The binder covered an acidic, mostly helical surface of its target, a DUF3240 domain-containing protein from a Gemmatimonadota bacterium. Glutamates and aspartates lay there among a few hydrophobic side chains, with a short stretch of loop alongside.

Target sequence: MRLLLLFIHRQDLIDEALEALVEMEITDATVFEGTPMERILADEVPIFAGLWQSHGEAEGQTRLVMATVAETALEGLVSLLGDVGVDLGNSDIARLLTIPIDCHRPAGN

Starting minibinder, 72 residues: SLPTFQRFAREVIQLALDVGEDILNNPDGLKNGAEALGQFMQQAEAEGLTKPEKKYVRKEFFMRVKAKIAAN

The two are predicted to dock like this:
């Protein structure tokens, strides 16, 4: 099992990402809202606001989708995310990180 | 093929109704529905539905599940 960390920078793609997770039988996801570091830095130094904004296409919000995923499902999930417009090859759209976990305690155990 | 796509487009409607009913009645309904959708979409892939055809079927499923739940 792996910890899934899926960062979605495009607000119009969050529903597609969650629906892709459901299709892959991932139904334990929690969604967190976050502020990208470059947005925080741009707000503190207005002179550089234009420079920082040129690095990101996603405005205002990043969503972190946290879930667990079987290692064997990961390739299929990456493919399905791409098919629904969540392009993991474009850092302005999304990023995916996974971490191996040694605790397998879903709600039942 | 168009007949294969039309069959999946019809069958997903009944699948969504069944999943929506299960969600309304069972605490495991979302988990059961995810398994059913996953198997359905694997069959669609295996029978050669294109990416746009699969997108249509996927969208129809979620729209109808949401509508079923909202009506009750």
């Amino acid at each position: 099992m792996r910890l899934l960390l899926l960062f979605i920078h495009r607000q119009d793609l969050i529903d597609e990402a969650l629906e892709a997770l459901v299709e892959m039988e991932i139904t334990d996801a929690t969604v967190f809202e976050g502020t990208p570091m470059e947005r925080i830095l741009a707000d503190e130094v207005p002179i550089f606001a234009g420079l920082w904004q040129s690095h990101g296409e996603a405005e205002g919000q990043t969503r972190l989708v946290m879930a667990t995923v079987a290692e064997t499902a990961l390739e299929g999930l990456v493919s399905l995310l791409g098919d629904v417009g969540v392009d993991l090859g474009n850092s302005d759209i999304a990023r995916l990180l996974t971490i191996p976990i040694d605790c397998h305690r879903p709600a039942g155990n | 093929s168009l007949p294969t796509f039309q069959r999946f487009a019809r069958e997903v409607i009944q699948l969504a109704l069944d999943v929506g009913e299960d969600i309304l009645n069972n605490p495991d309904g979302l988990k059961n529905g995810a398994e059913a959708l996953g198997q359905f979409m694997q069959q669609a892939e295996a029978e050669g539905l294109t990416k746009p055809e699969k997108k249509y079927v996927r969208k129809e499923f979620f729209m109808r599940v949401k509508a079923k739940i909202a009506a009750n």

The target's helices contributed D15, E19, V22, E23, M24, L80, D83 and V84 to this surface, and the loop added E25 and T27. The binder faced them with its second and third helices. Each round tested one substitution in the parent sequence, meaning the best design up to that point. All structures and outcomes were computed predictions about the interface, and none was measured.

## Round 1: F62P

Binding after F62P was predicted to be far weaker. In the parent sequence, the ring of F62 on helix 3 rested against the target's E19 and V22, whereas the proline variant could not be placed reliably. Proline removes that ring and lacks the backbone NH needed for helical hydrogen bonding, so both packing and helix geometry may have suffered.

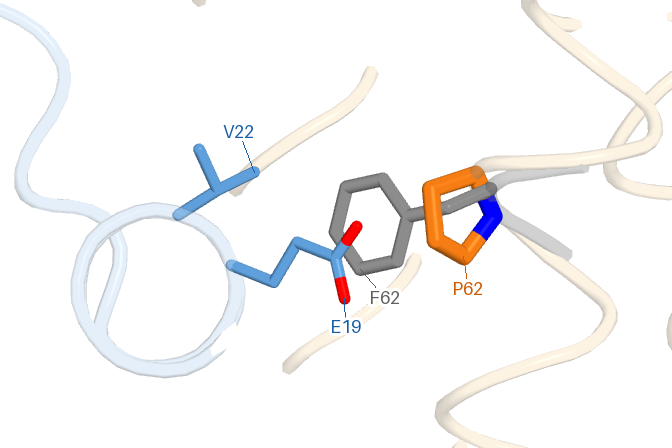
F62P laid onto the parent's pose, with the old side chain in gray, the new one in orange and the target's E19 and V22 in blue. Throughout, dashed lines are the polar contacts of just the one model drawn; a bond that most other predictions lack is treated as absent in the text.

## Round 2: E35R

What was modeled here was E35R, and it appeared to enhance binding. The binder's E35, on helix 2, had lain against the target's E25, bringing like charges together. Arginine kept the contact and formed a salt bridge with E25. Relief of the repulsion was a likely source of the gain, although this substitution alone could not separate that from the new attraction. E35R was carried into the parent sequence.

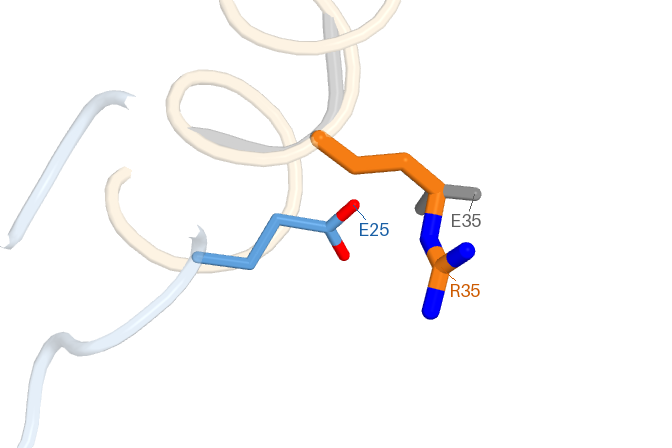
E35R beside the target's E25.

## Round 3: R58S

For R58S, the computed verdict was a greatly impaired binder. R58, on helix 3, had formed a salt bridge with the target's E23 and leaned against V84. Serine made only a hydrogen bond to E23. A short, neutral side chain apparently could not replace the charge and reach of arginine.

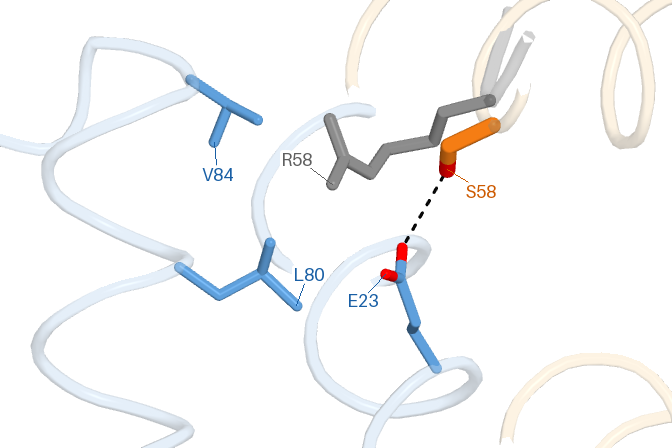
R58S with the target's E23, L80 and V84.

## Round 4: R58K

As a result of R58K, much of the predicted affinity was lost. Lysine preserved the salt bridge with the target's E23 but not the contact with V84, and a new contact elsewhere, between the binder's K31 and the target's N109, did not compensate. Positive charge alone was therefore insufficient in the model. Arginine's broad, flat guanidinium group may have fitted this site in a way that lysine's compact amine could not.

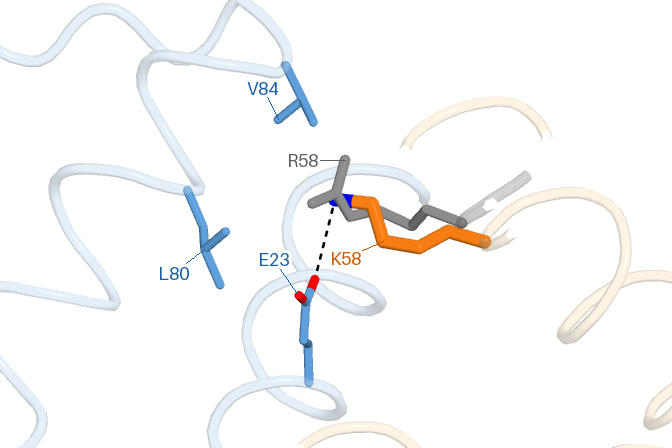
R58K with the target's E23, L80 and V84.

## Round 5: M63R

Applied to this binder, M63R was predicted to be roughly neutral. Position 63 lay on helix 3, next to F62, but neither methionine nor arginine made a consistent contact with the target. An added positive charge seemed to offer little without an acidic partner in reach, and the parent sequence kept M63.

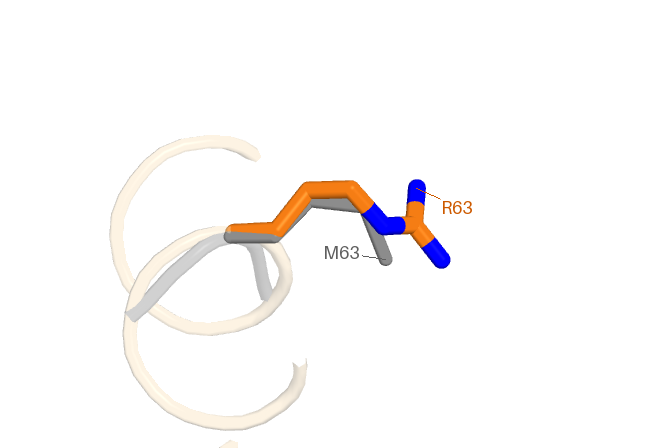
M63R, with no target residue near enough to be drawn.

## Round 6: K31A

The predicted binding outlook for K31A was negative. K31, on helix 2, only grazed the target's T27, and alanine did the same, so the contacts did not explain the decline. One possibility was that lysine contributed a longer-range attraction to the acidic surface. K31 stayed.

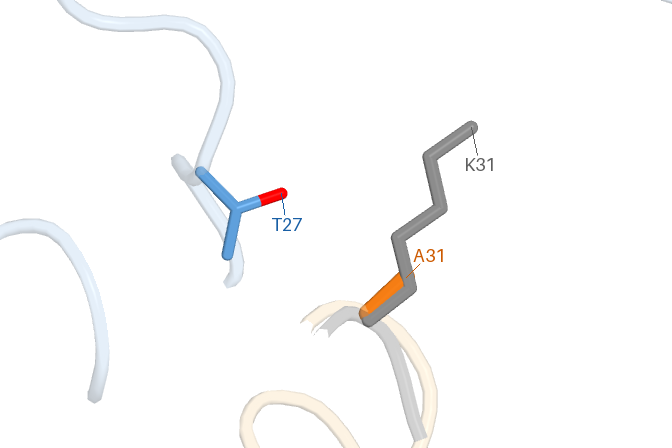
K31A near the target's T27.

## Round 7: L37K

Binding after L37K was computed to be much weaker. L37, on helix 2, had nestled against the target's E23, and with lysine the model found no dependable arrangement of the complex. A lysine beside a glutamate might look attractive, but glutamate also has a nonpolar stem. Leucine probably supplied a close hydrophobic fit that a flexible, charged side chain could not.

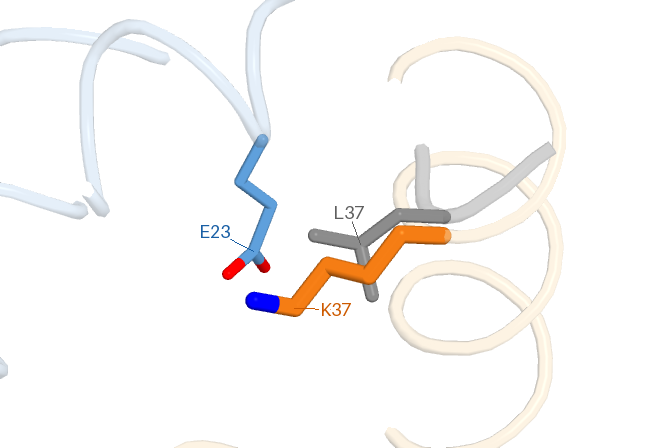
L37K beside the target's E23.

## Round 8: G38H

The next substitution modeled was G38H, and it appeared to strengthen binding. Having no side chain, G38 on helix 2 had only brushed the target's E23. Histidine formed a hydrogen bond to the backbone of E23 and lay against M24 and E25, where the target's helix gave way to loop. It seemed to fill unused space with a ring capable of both packing and polar bonding, and replacing glycine may also have steadied the binder's helix. The parent sequence now carried E35R and G38H.

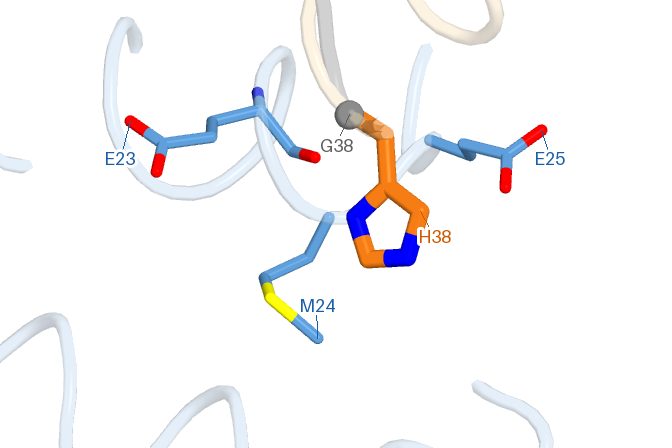
G38H with the target's E23, M24 and E25.

## Round 9: F62K

The predicted verdict on F62K was a severely impaired binder. The phenylalanine's contacts with the target's E19 and V22 gave way to a complex whose geometry was uncertain. Although acidic residues lay nearby, lysine presumably made a poor substitute for a flat, nonpolar ring against V22.

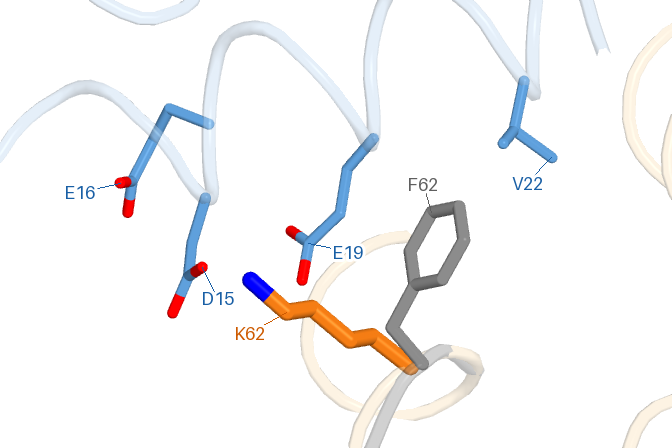
F62K laid onto the parent's pose, with the target's D15, E16, E19 and V22.

## Round 10: F62Y

With F62Y, predicted affinity fell steeply. Tyrosine kept the aromatic ring that had covered the target's E19 and V22, adding only a hydroxyl, yet no convincing binding mode emerged. The hydroxyl may have lacked room, or been buried without a suitable partner. An aromatic ring as such was not enough.

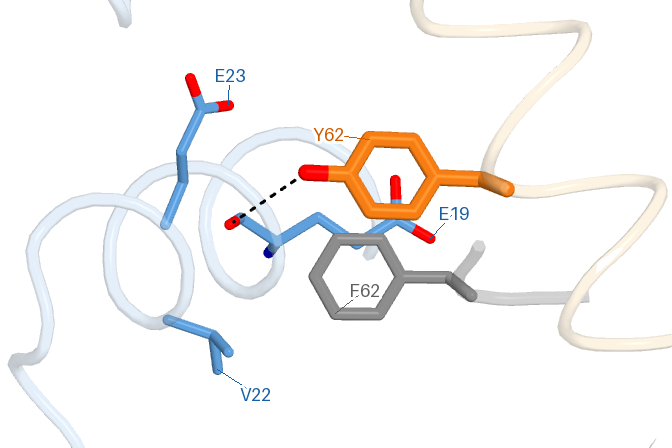
F62Y with the target's E19, V22 and E23.

## Round 11: F62N

F62N was predicted to be highly detrimental to binding. The model could not settle this variant on the target. Asparagine is small and polar, and probably offered too little nonpolar surface to replace phenylalanine against the target's V22 and the stem of E19.

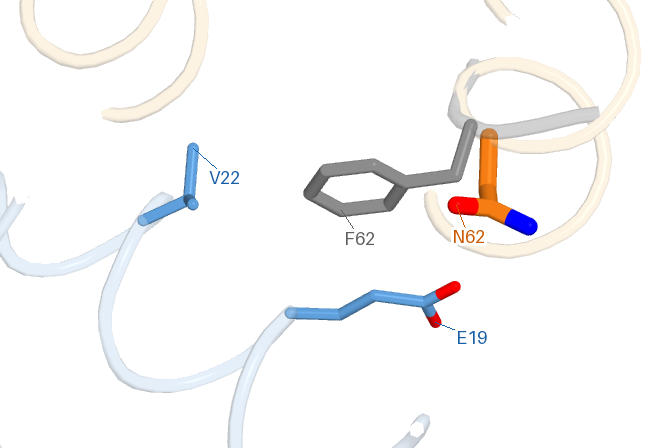
F62N laid onto the parent's pose, with the target's E19 and V22.

## Round 12: A34Y

For A34Y, the computed outlook was strongly negative. The methyl group of A34, on helix 2, had sat directly against the target's V22, while the tyrosine variant had no reliable docked position. Alanine in such a contact often marks a close approach between two chains, and a large ring probably did not fit between them.

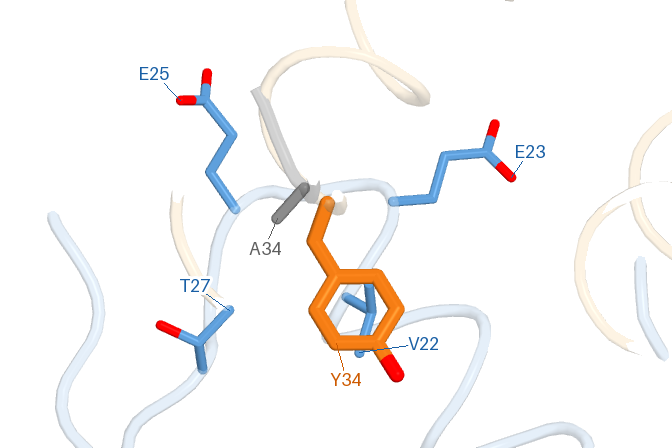
A34Y laid onto the parent's pose, with the target's V22, E23, E25 and T27.

## Round 13: L37R

Binding after L37R was expected to be far weaker. As with lysine, leucine's contact with the target's E23 was replaced by an ill-defined complex. The similar results for both basic residues suggested that position 37 needed hydrophobic packing more than charge, perhaps because the binder's R58 already paired with E23.

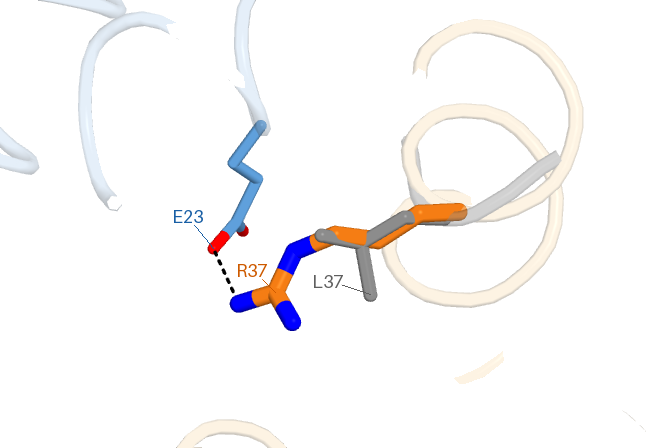
L37R beside the target's E23.

## Round 14: F62I

When F62I was modeled, it appeared to impair binding greatly. Isoleucine still touched the target's E19 but lost V22, and the binder's H38 also lost its hydrogen bond to the backbone of E23. A shorter side chain, branched near the backbone, apparently could not span the same surface. The change at H38 suggested that the disturbance had spread to helix 2.

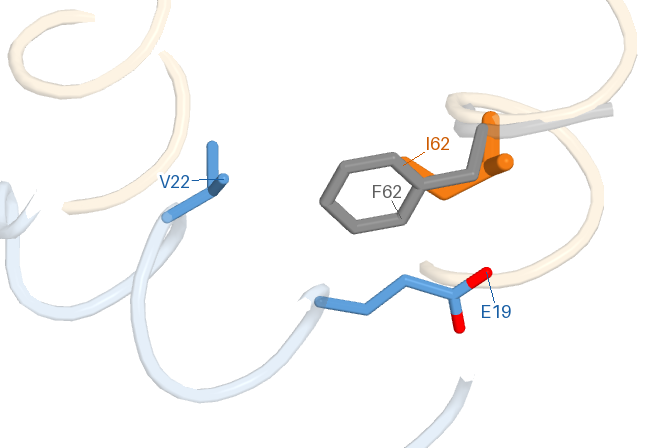
F62I with the target's E19 and V22.

## Round 15: R58I

For R58I, the model's verdict was a much poorer binder. In the current parent sequence, R58's steady contact was its salt bridge with the target's E23. Isoleucine could not form that bridge, and the variant's placement was uncertain. Together with serine and lysine, this pointed to a need for both the charge and the shape of arginine.

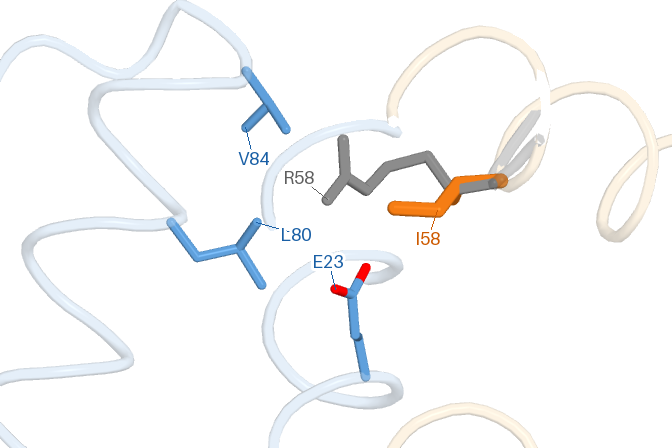
R58I laid onto the parent's pose, with the target's E23, L80 and V84.

## Round 16: F62M

As a result of F62M, computed affinity dropped sharply. Methionine reached the target's E19 and V22 just as phenylalanine had, so the identity of the contacts did not account for the loss. A thin, flexible chain may have covered those residues less completely than a rigid ring.

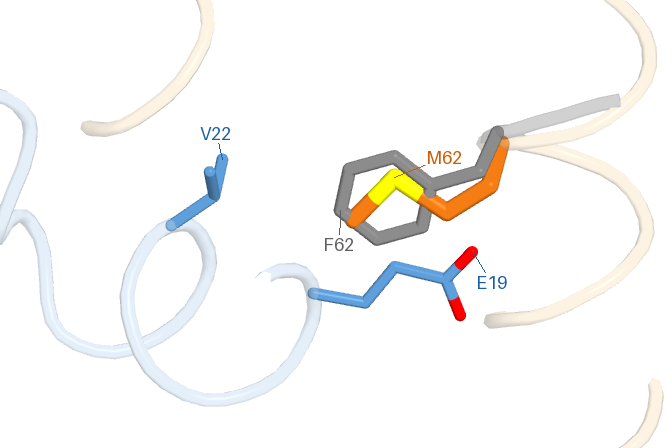
F62M with the target's E19 and V22.

## Round 17: R35M

Applied to the parent sequence, R35M was predicted to be about neutral for binding. Methionine stayed against the target's E25 but gave up the salt bridge. This suggested that the benefit in round 2 had come mainly from removing the binder's negative charge, although that round had preceded the addition of H38. The parent sequence retained R35.

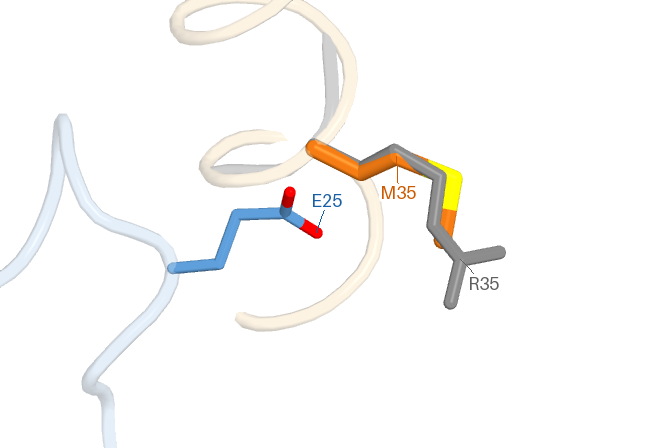
R35M beside the target's E25.

## Round 18: A34I

The modeled outlook for A34I was very unfavorable. Where alanine had fitted against the target's V22, isoleucine left the complex without a trustworthy pose. Since a fully nonpolar replacement fared as poorly as tyrosine, bulk was the likeliest shared problem.

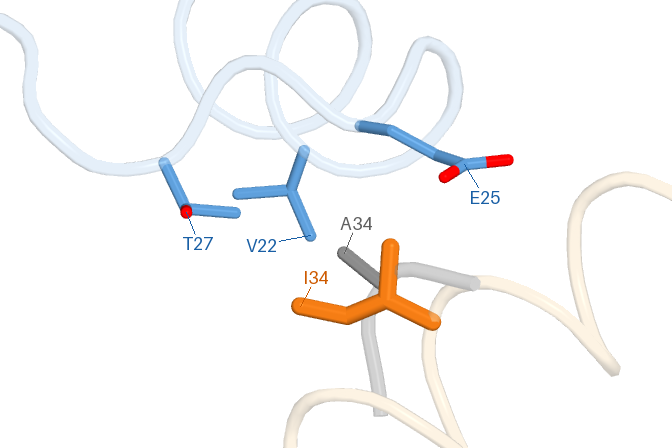
A34I laid onto the parent's pose, with the target's V22, E25 and T27.

## The final design

The best design combined E35R and G38H. It was predicted to bind far better than the starting sequence, and its interface was modeled with confidence.

Final sequence: SLPTFQRFAREVIQLALDVGEDILNNPDGLKNGARALHQFMQQAEAEGLTKPEKKYVRKEFFMRVKAKIAAN

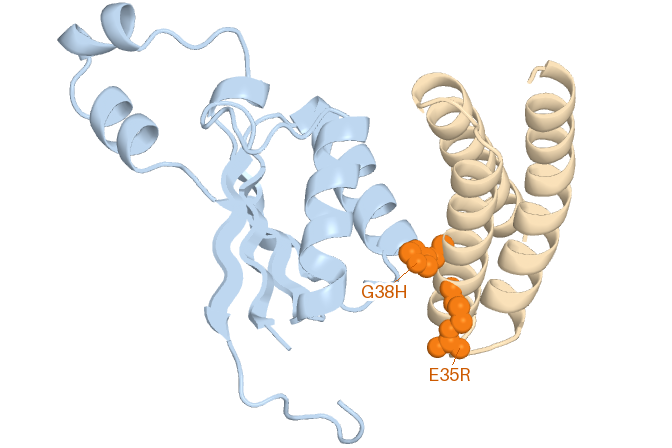
The whole final complex, with the target in pale blue, the binder in pale orange and the side chains that differ from the start as orange spheres.

## What the target wanted from a binder

The predictions favored closely fitted nonpolar residues around the target's E19, V22 and E23. Binder position 62 needed phenylalanine among the residues tried, with even tyrosine and methionine faring far worse. Position 34 favored a small alanine against V22, and position 37 favored leucine over a basic residue against E23. The binder's L30, against V22 and T27, and M41, against E23, extended this packing but were never varied.

Among the polar contacts, the predictions favored arginine specifically at binder position 58, paired with the target's E23, and histidine at 38, bonded to the E23 backbone and resting on M24 and E25. Position 35 accepted either arginine or methionine beside E25, and lysine was preferred to alanine at 31. The binder's K51 and K66 formed salt bridges with the target's D83 and E19, respectively, though their importance went untested.

The predictions argued against an acidic residue facing the target's E25, added bulk at binder position 34, and replacement of F62 or R58. Despite the acidic surface, they also argued against trading a well-fitted hydrophobic side chain for a positive charge.